The surface of the preprotein translocase subunit SecB from Peptococcus that this nanobody covered comprised an exposed strand edge, a neighboring loop rich in nonpolar residues, and part of a helix.

Target sequence: MAGIEFHNYHLNEISYIRNNNFDPSEGTITLDIKPSVDLKYNDKSKEDKALVNFDLILGSLEDPKAAFQVVLKMTAHFSYNKDESDGRSFEQYLLENATAILYSYMRPMVSDIIMRANEFPNYILPVLNVTALLEEGNKE

Starting nanobody: QVQLQESGGGLVQPGGSLRLSCAASGDTSNIKMMGWYRQSPGKQRELVATIDTGGFAIHVYSVKGRFTISRENAKNAWYLQMNSLKPEDTGVYYCHAVDDDNAESWGQGTQVTVSS

All structures and effects described here came from a prediction model, not measurement, and real binding may differ. Numbering runs sequentially along each chain rather than following an antibody scheme.

In the starting design, the first reference, the binder's CDR2 and adjoining framework paired backbone to backbone with the target's Ile29, Leu31 and Ile33. Each mutant was compared with the reference, the best design up to that point.

The first mutant combined I51L, G55H, I58P and H59T. The binder's Ile51 had grazed target Thr28, Gly55 and His59 had bonded to the target strand's backbone, and Ile58 had rested against the target's Ile33, Leu58 and Tyr123. The calculation disfavored the set. The binder shifted, with Pro58 and Val60 now pairing with the strand, and lost contacts with target Pro126 and Val127. Proline lacks a backbone NH and may have upset the register, though it was not tried alone.

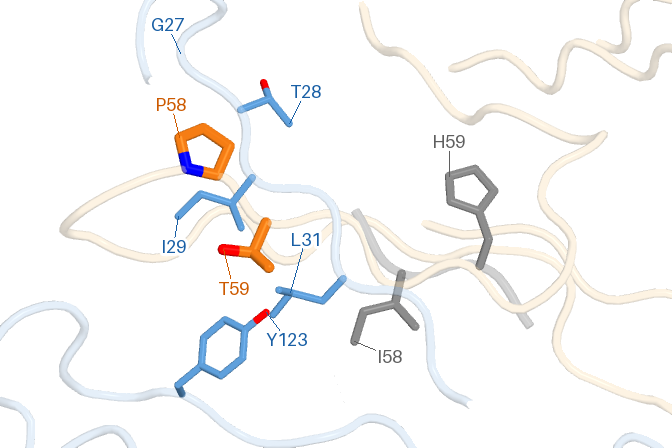
I58P and H59T near target Ile29, Leu31 and Tyr123, with the old binder overlaid on the new pose, old side chains gray, new ones orange and target residues blue. Only one of the repeated predictions is pictured each time, with dashes for its possible hydrogen bonds; the text goes by what most predictions agree on, which may be fewer bonds.

A57G removed the methyl from a binder residue whose backbone bonded to target Ile29 and Leu31. By the model, this mutant was far less likely to bind. Those bonds survived, but contacts with target Pro126, Val127 and Asp32 disappeared. Glycine's flexibility probably made the paired strand harder to hold in shape.

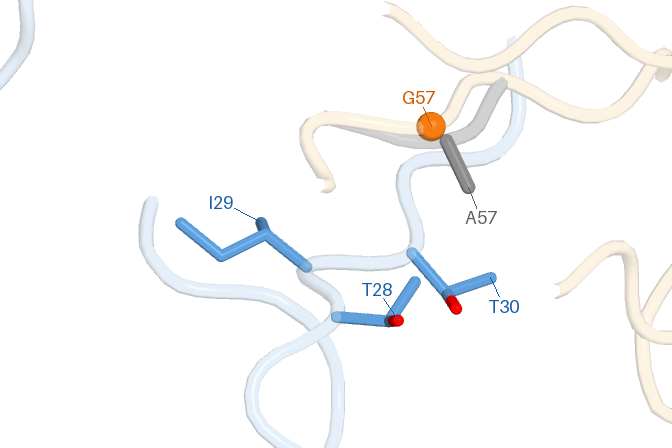
A57G beside target Thr28, Ile29 and Thr30.

F56R replaced a binder ring nestled among the target's Ile29, Leu31, Phe68, Phe120 and Tyr123. It was predicted to destabilize the complex severely. No reliable pose emerged, plausibly because this greasy patch could not compensate a buried charge.

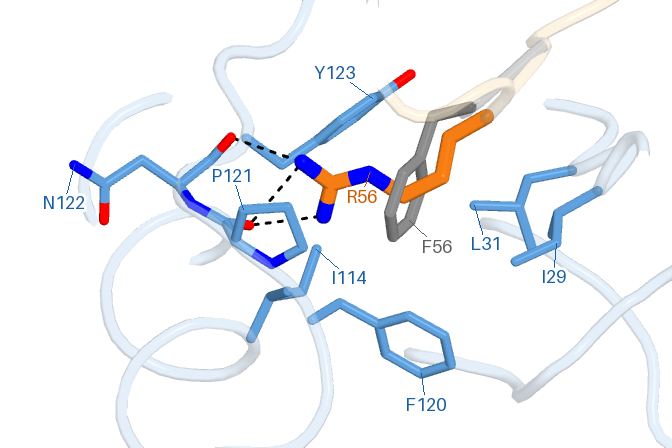
F56R with target Ile29, Leu31, Phe120 and Tyr123.

F56E put the opposite charge in place of the same ring. It was expected to hurt badly. The binder's placement was again uncertain, suggesting that the patch rejected charge of either sign.

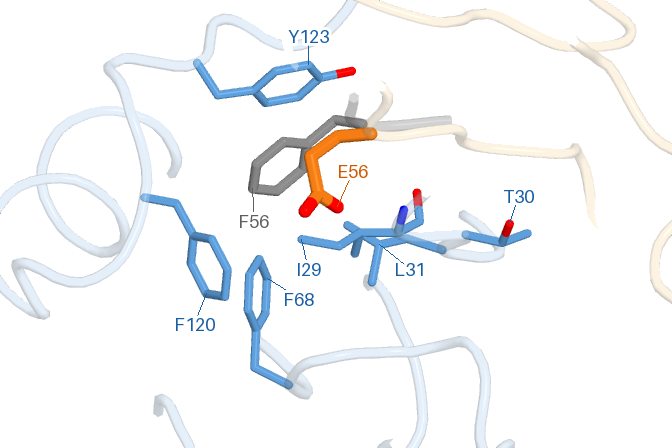
F56E, overlaid on the reference pose, with target Ile29, Leu31, Phe68 and Tyr123.

I58R changed the binder side chain lying against the target's Ile33, Leu58 and Tyr123. The calculation strongly disfavored it. The model could not place this mutant with confidence, and burying a long, charged group among nonpolar residues was the likely cost.

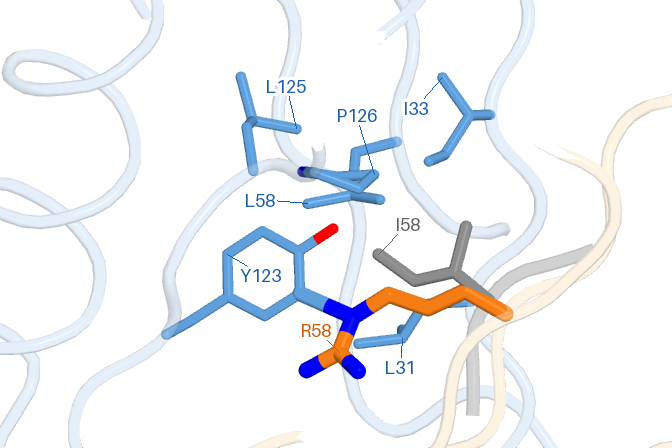
I58R among the target's Ile33, Leu58 and Tyr123.

A57T added a branch and a hydroxyl to the binder residue paired with target Ile29 and Leu31. The model made binding much less likely and offered no dependable pose. Threonine usually suits strands, so crowding was a possible cause. Together with the glycine result, this suggested a narrow preference for alanine.

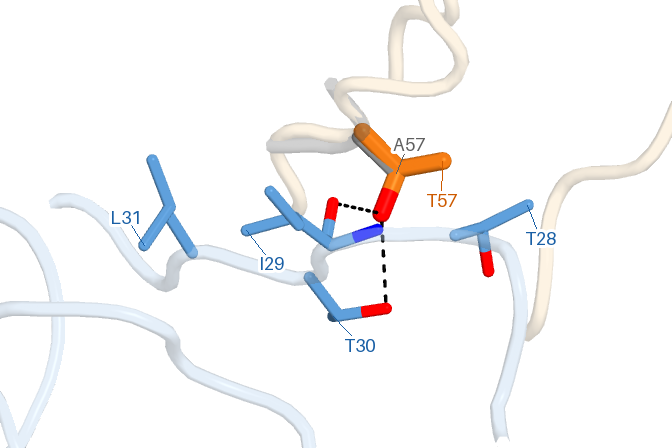
A57T beside target Ile29, Thr30 and Leu31.

G55R, F56L, A57D and I58F together rewrote the binder's two strand-pairing residues at 55 and 57 and the nonpolar side chains that flanked target Tyr123. The combination was predicted to be highly destabilizing. Its pose was unresolved. Aspartate at the sensitive position 57 was one suspect among four.

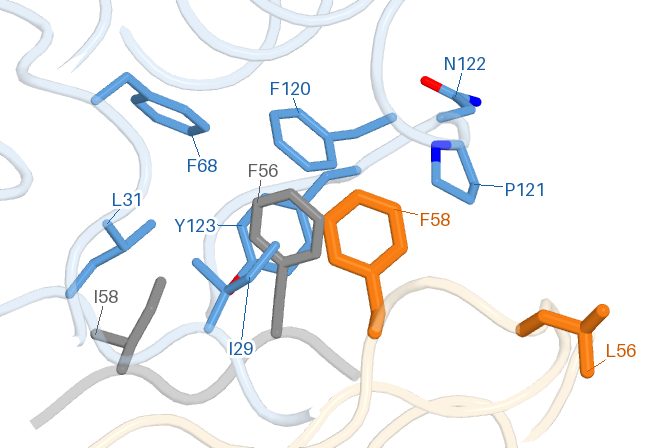
I58F and F56L, overlaid on the reference pose, near target Leu31, Phe68 and Tyr123.

M33T shortened a CDR1 side chain that had leaned on target Pro126. It was expected to help, and became the reference. Thr33 made no lasting target contact, while the binder's Phe56 traded target Phe120 for Pro121 and its Ile58 left the target's Leu58. The smaller residue may have let the binder settle differently, but the contacts gave no clear explanation.

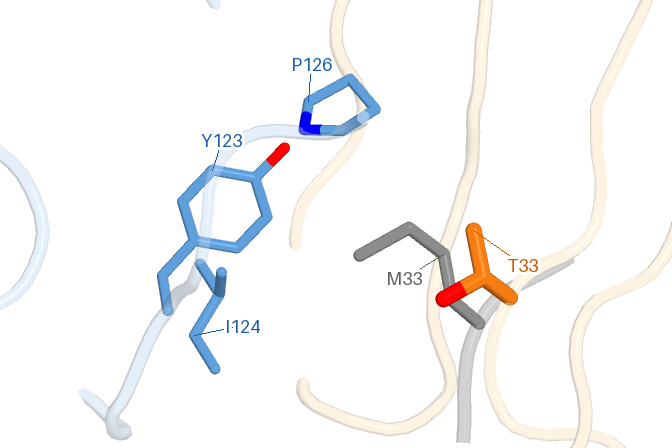
M33T near target Tyr123, Ile124 and Pro126.

I58L moved the branch point of a binder side chain that now touched target Leu31, Ile33 and Tyr123. This was predicted to stabilize the complex and was carried forward. Leucine kept Leu31 and Ile33 and exchanged Tyr123 for Leu125 and Pro126. Branching farther from the backbone apparently let it bridge the target's strand and loop while remaining nonpolar.

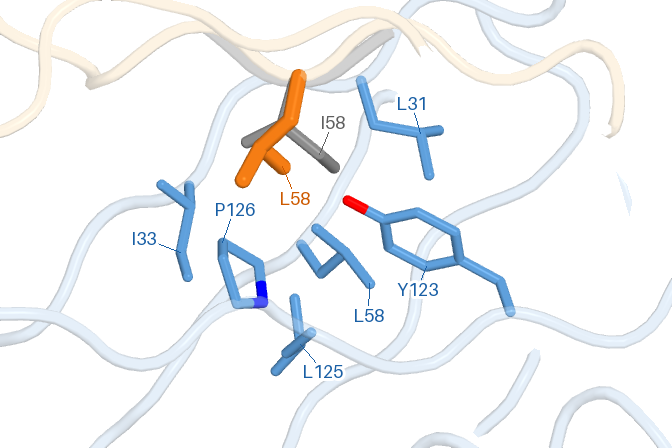
I58L among target Leu31, Ile33, Leu125 and Pro126.

Another mutant joined I51L, G54D, G55N and F56I. The binder's Ile51 and Gly54 had only brushed target Thr28 and Pro121, Gly55 had bonded to Ile29, and Phe56 had covered Ile29, Leu31, Phe68, Pro121 and Tyr123. The calculation favored the set, and all four mutations entered the reference. Asp54 now rested on Pro121, Asn55 kept the backbone bond, Ile56 retained Ile29, Pro121 and Tyr123, and Leu51 had no stable contact. An aromatic ring at 56 was evidently dispensable here, though no single mutation could be credited from this comparison.

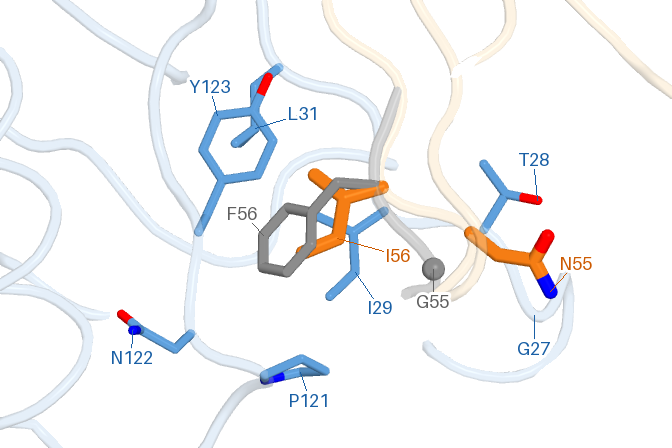
F56I and G55N near target Ile29, Pro121 and Tyr123.

T50I, N55S, I56M and A57G came next. The binder's Thr50 had skimmed target Tyr123, Asn55 and Ala57 had paired with the strand, and Ile56 had touched Ile29, Pro121 and Tyr123. This mutant was far less likely to bind, by the model, and had no trustworthy pose. A57G, already costly alone, probably contributed.

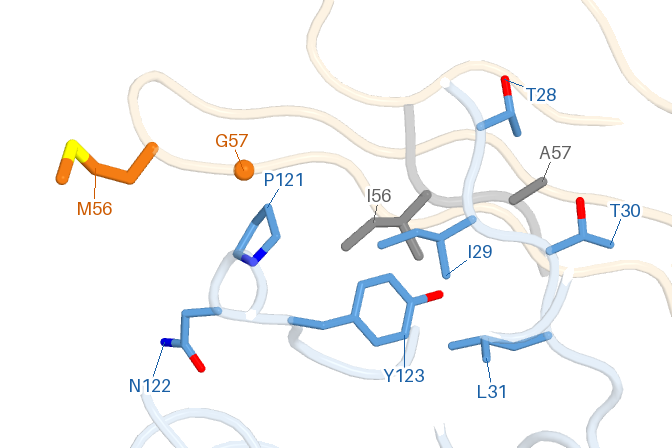
I56M and A57G, overlaid on the reference pose, near target Ile29, Leu31 and Tyr123.

D52Y, D54P, N55Y and I56T altered a binder turn in which Asp52 had grazed target Tyr123, Asp54 and Ile56 had shared Pro121, and Asn55 had bonded to Ile29. They were expected to hurt greatly. Tyr52 reached Tyr123 and Tyr55 reached Pro121, but Pro54 left Pro121, and Thr56 lost both it and Ile29. The added rings perhaps could not offset a stiffer turn and a more polar residue at 56.

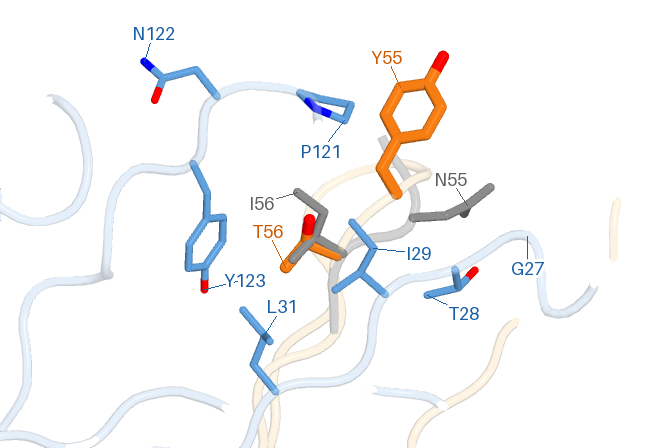
I56T and N55Y near target Ile29, Leu31, Pro121 and Tyr123.

T50V, D54H, N55R and I56L changed the binder's light touch on target Tyr123, its backbone bond partner for Ile29, and both residues on Pro121. The calculation heavily disfavored them. His54 still met Pro121, Arg55 kept the bond and added Gly27, and Leu56 swapped Pro121 for Leu31. These contacts did not explain so large a loss.

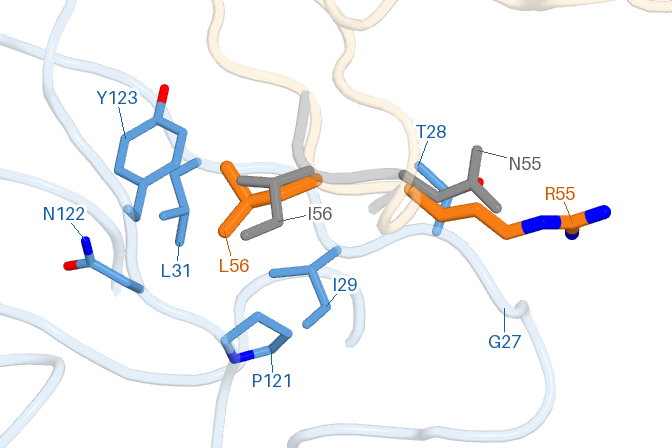
I56L and N55R near target Gly27, Ile29, Leu31 and Pro121.

L51I, D52N, D54G and D100Y removed three binder aspartates and restored Ile51. Asp54 had lain on target Pro121 and Asp52 had brushed Tyr123, while Leu51 and CDR3's Asp100 had no regular partner. The set was predicted to destabilize the complex. Gly54 lost Pro121, a possible cause, and Tyr100 found no steady hold on the target.

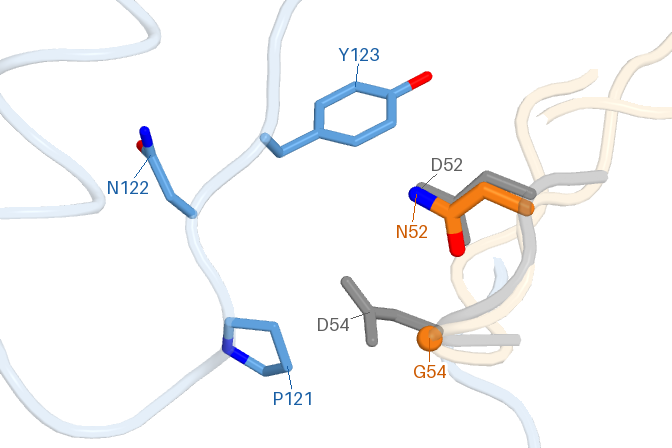
D54G and D52N near target Pro121, Asn122 and Tyr123.

N55T changed only the binder residue bonded to the backbone of target Ile29. By the model, binding became less likely. Thr55 kept that bond and touched Pro121, but the binder's Asp54 and Ile56 both lost that proline. The branched side chain may have distorted a turn better suited to asparagine.

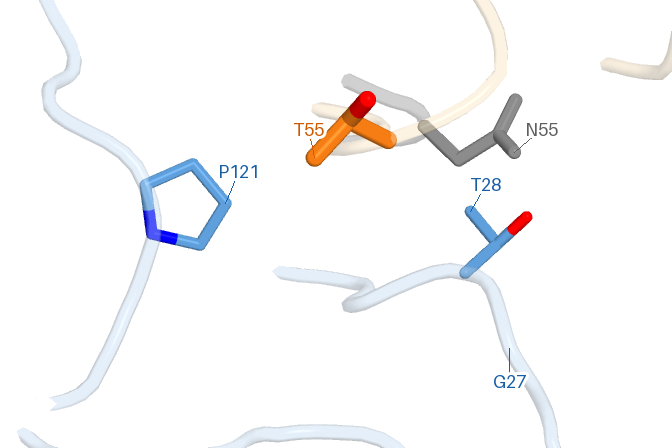
N55T near target Gly27, Thr28 and Pro121.

D54G, on its own, removed the binder side chain resting on target Pro121. It was expected to hurt. Glycine only skimmed the proline, and new packing of the binder's Gln44 on target Asn129 did not compensate. Aspartate therefore seemed useful, whether through that contact or by steadying the turn.

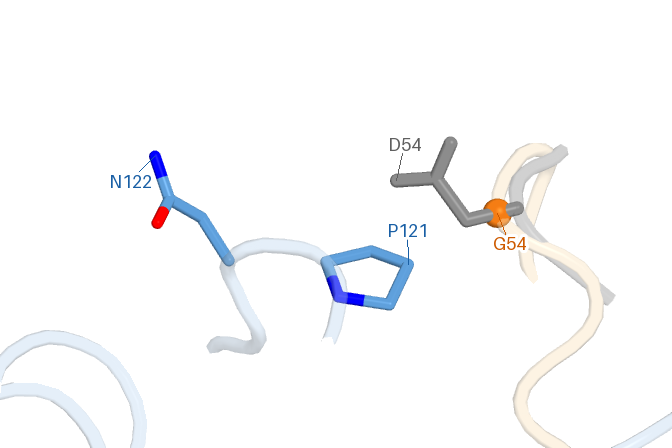
D54G near target Pro121 and Asn122.

The best design carried M33T, I51L, G54D, G55N, F56I and I58L. By the model it was far more likely to bind than the starting nanobody, and its interface was predicted with confidence.

Best design: QVQLQESGGGLVQPGGSLRLSCAASGDTSNIKTMGWYRQSPGKQRELVATLDTDNIALHVYSVKGRFTISRENAKNAWYLQMNSLKPEDTGVYYCHAVDDDNAESWGQGTQVTVSS

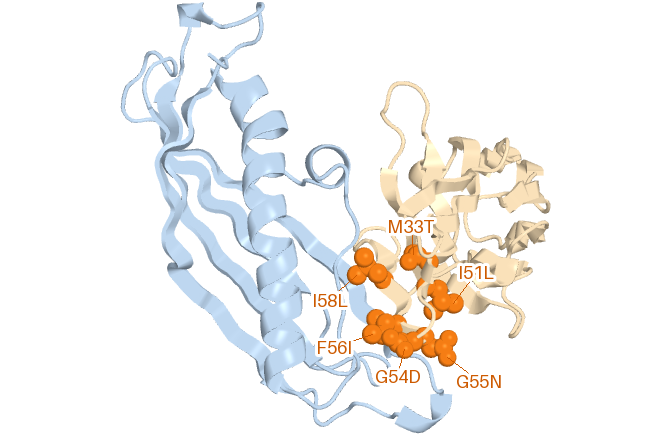
The whole final complex, with the target pale blue, the binder pale orange and side chains that differ from the start as orange spheres.

The predictions favored a binder that extended the target's sheet, with positions 55, 57, 59 and 61 bonding to the backbone of target Ile29, Leu31 and Ile33. Nonpolar side chains belonged at 56 and 58: isoleucine against target Ile29, Pro121 and Tyr123, and leucine reaching Leu125 and Pro126. Alanine was preferred at 57, aspartate at 54, asparagine over threonine at 55, and threonine over methionine at 33. The binder's Gln44, Leu47, Val60 and Lys64 supplied supporting contacts with target Asn129, Leu128, Leu133 and Asp32, respectively, but were never varied. The predictions argued against charge at 56, arginine at 58, glycine or threonine at 57, and probably proline within the paired strand.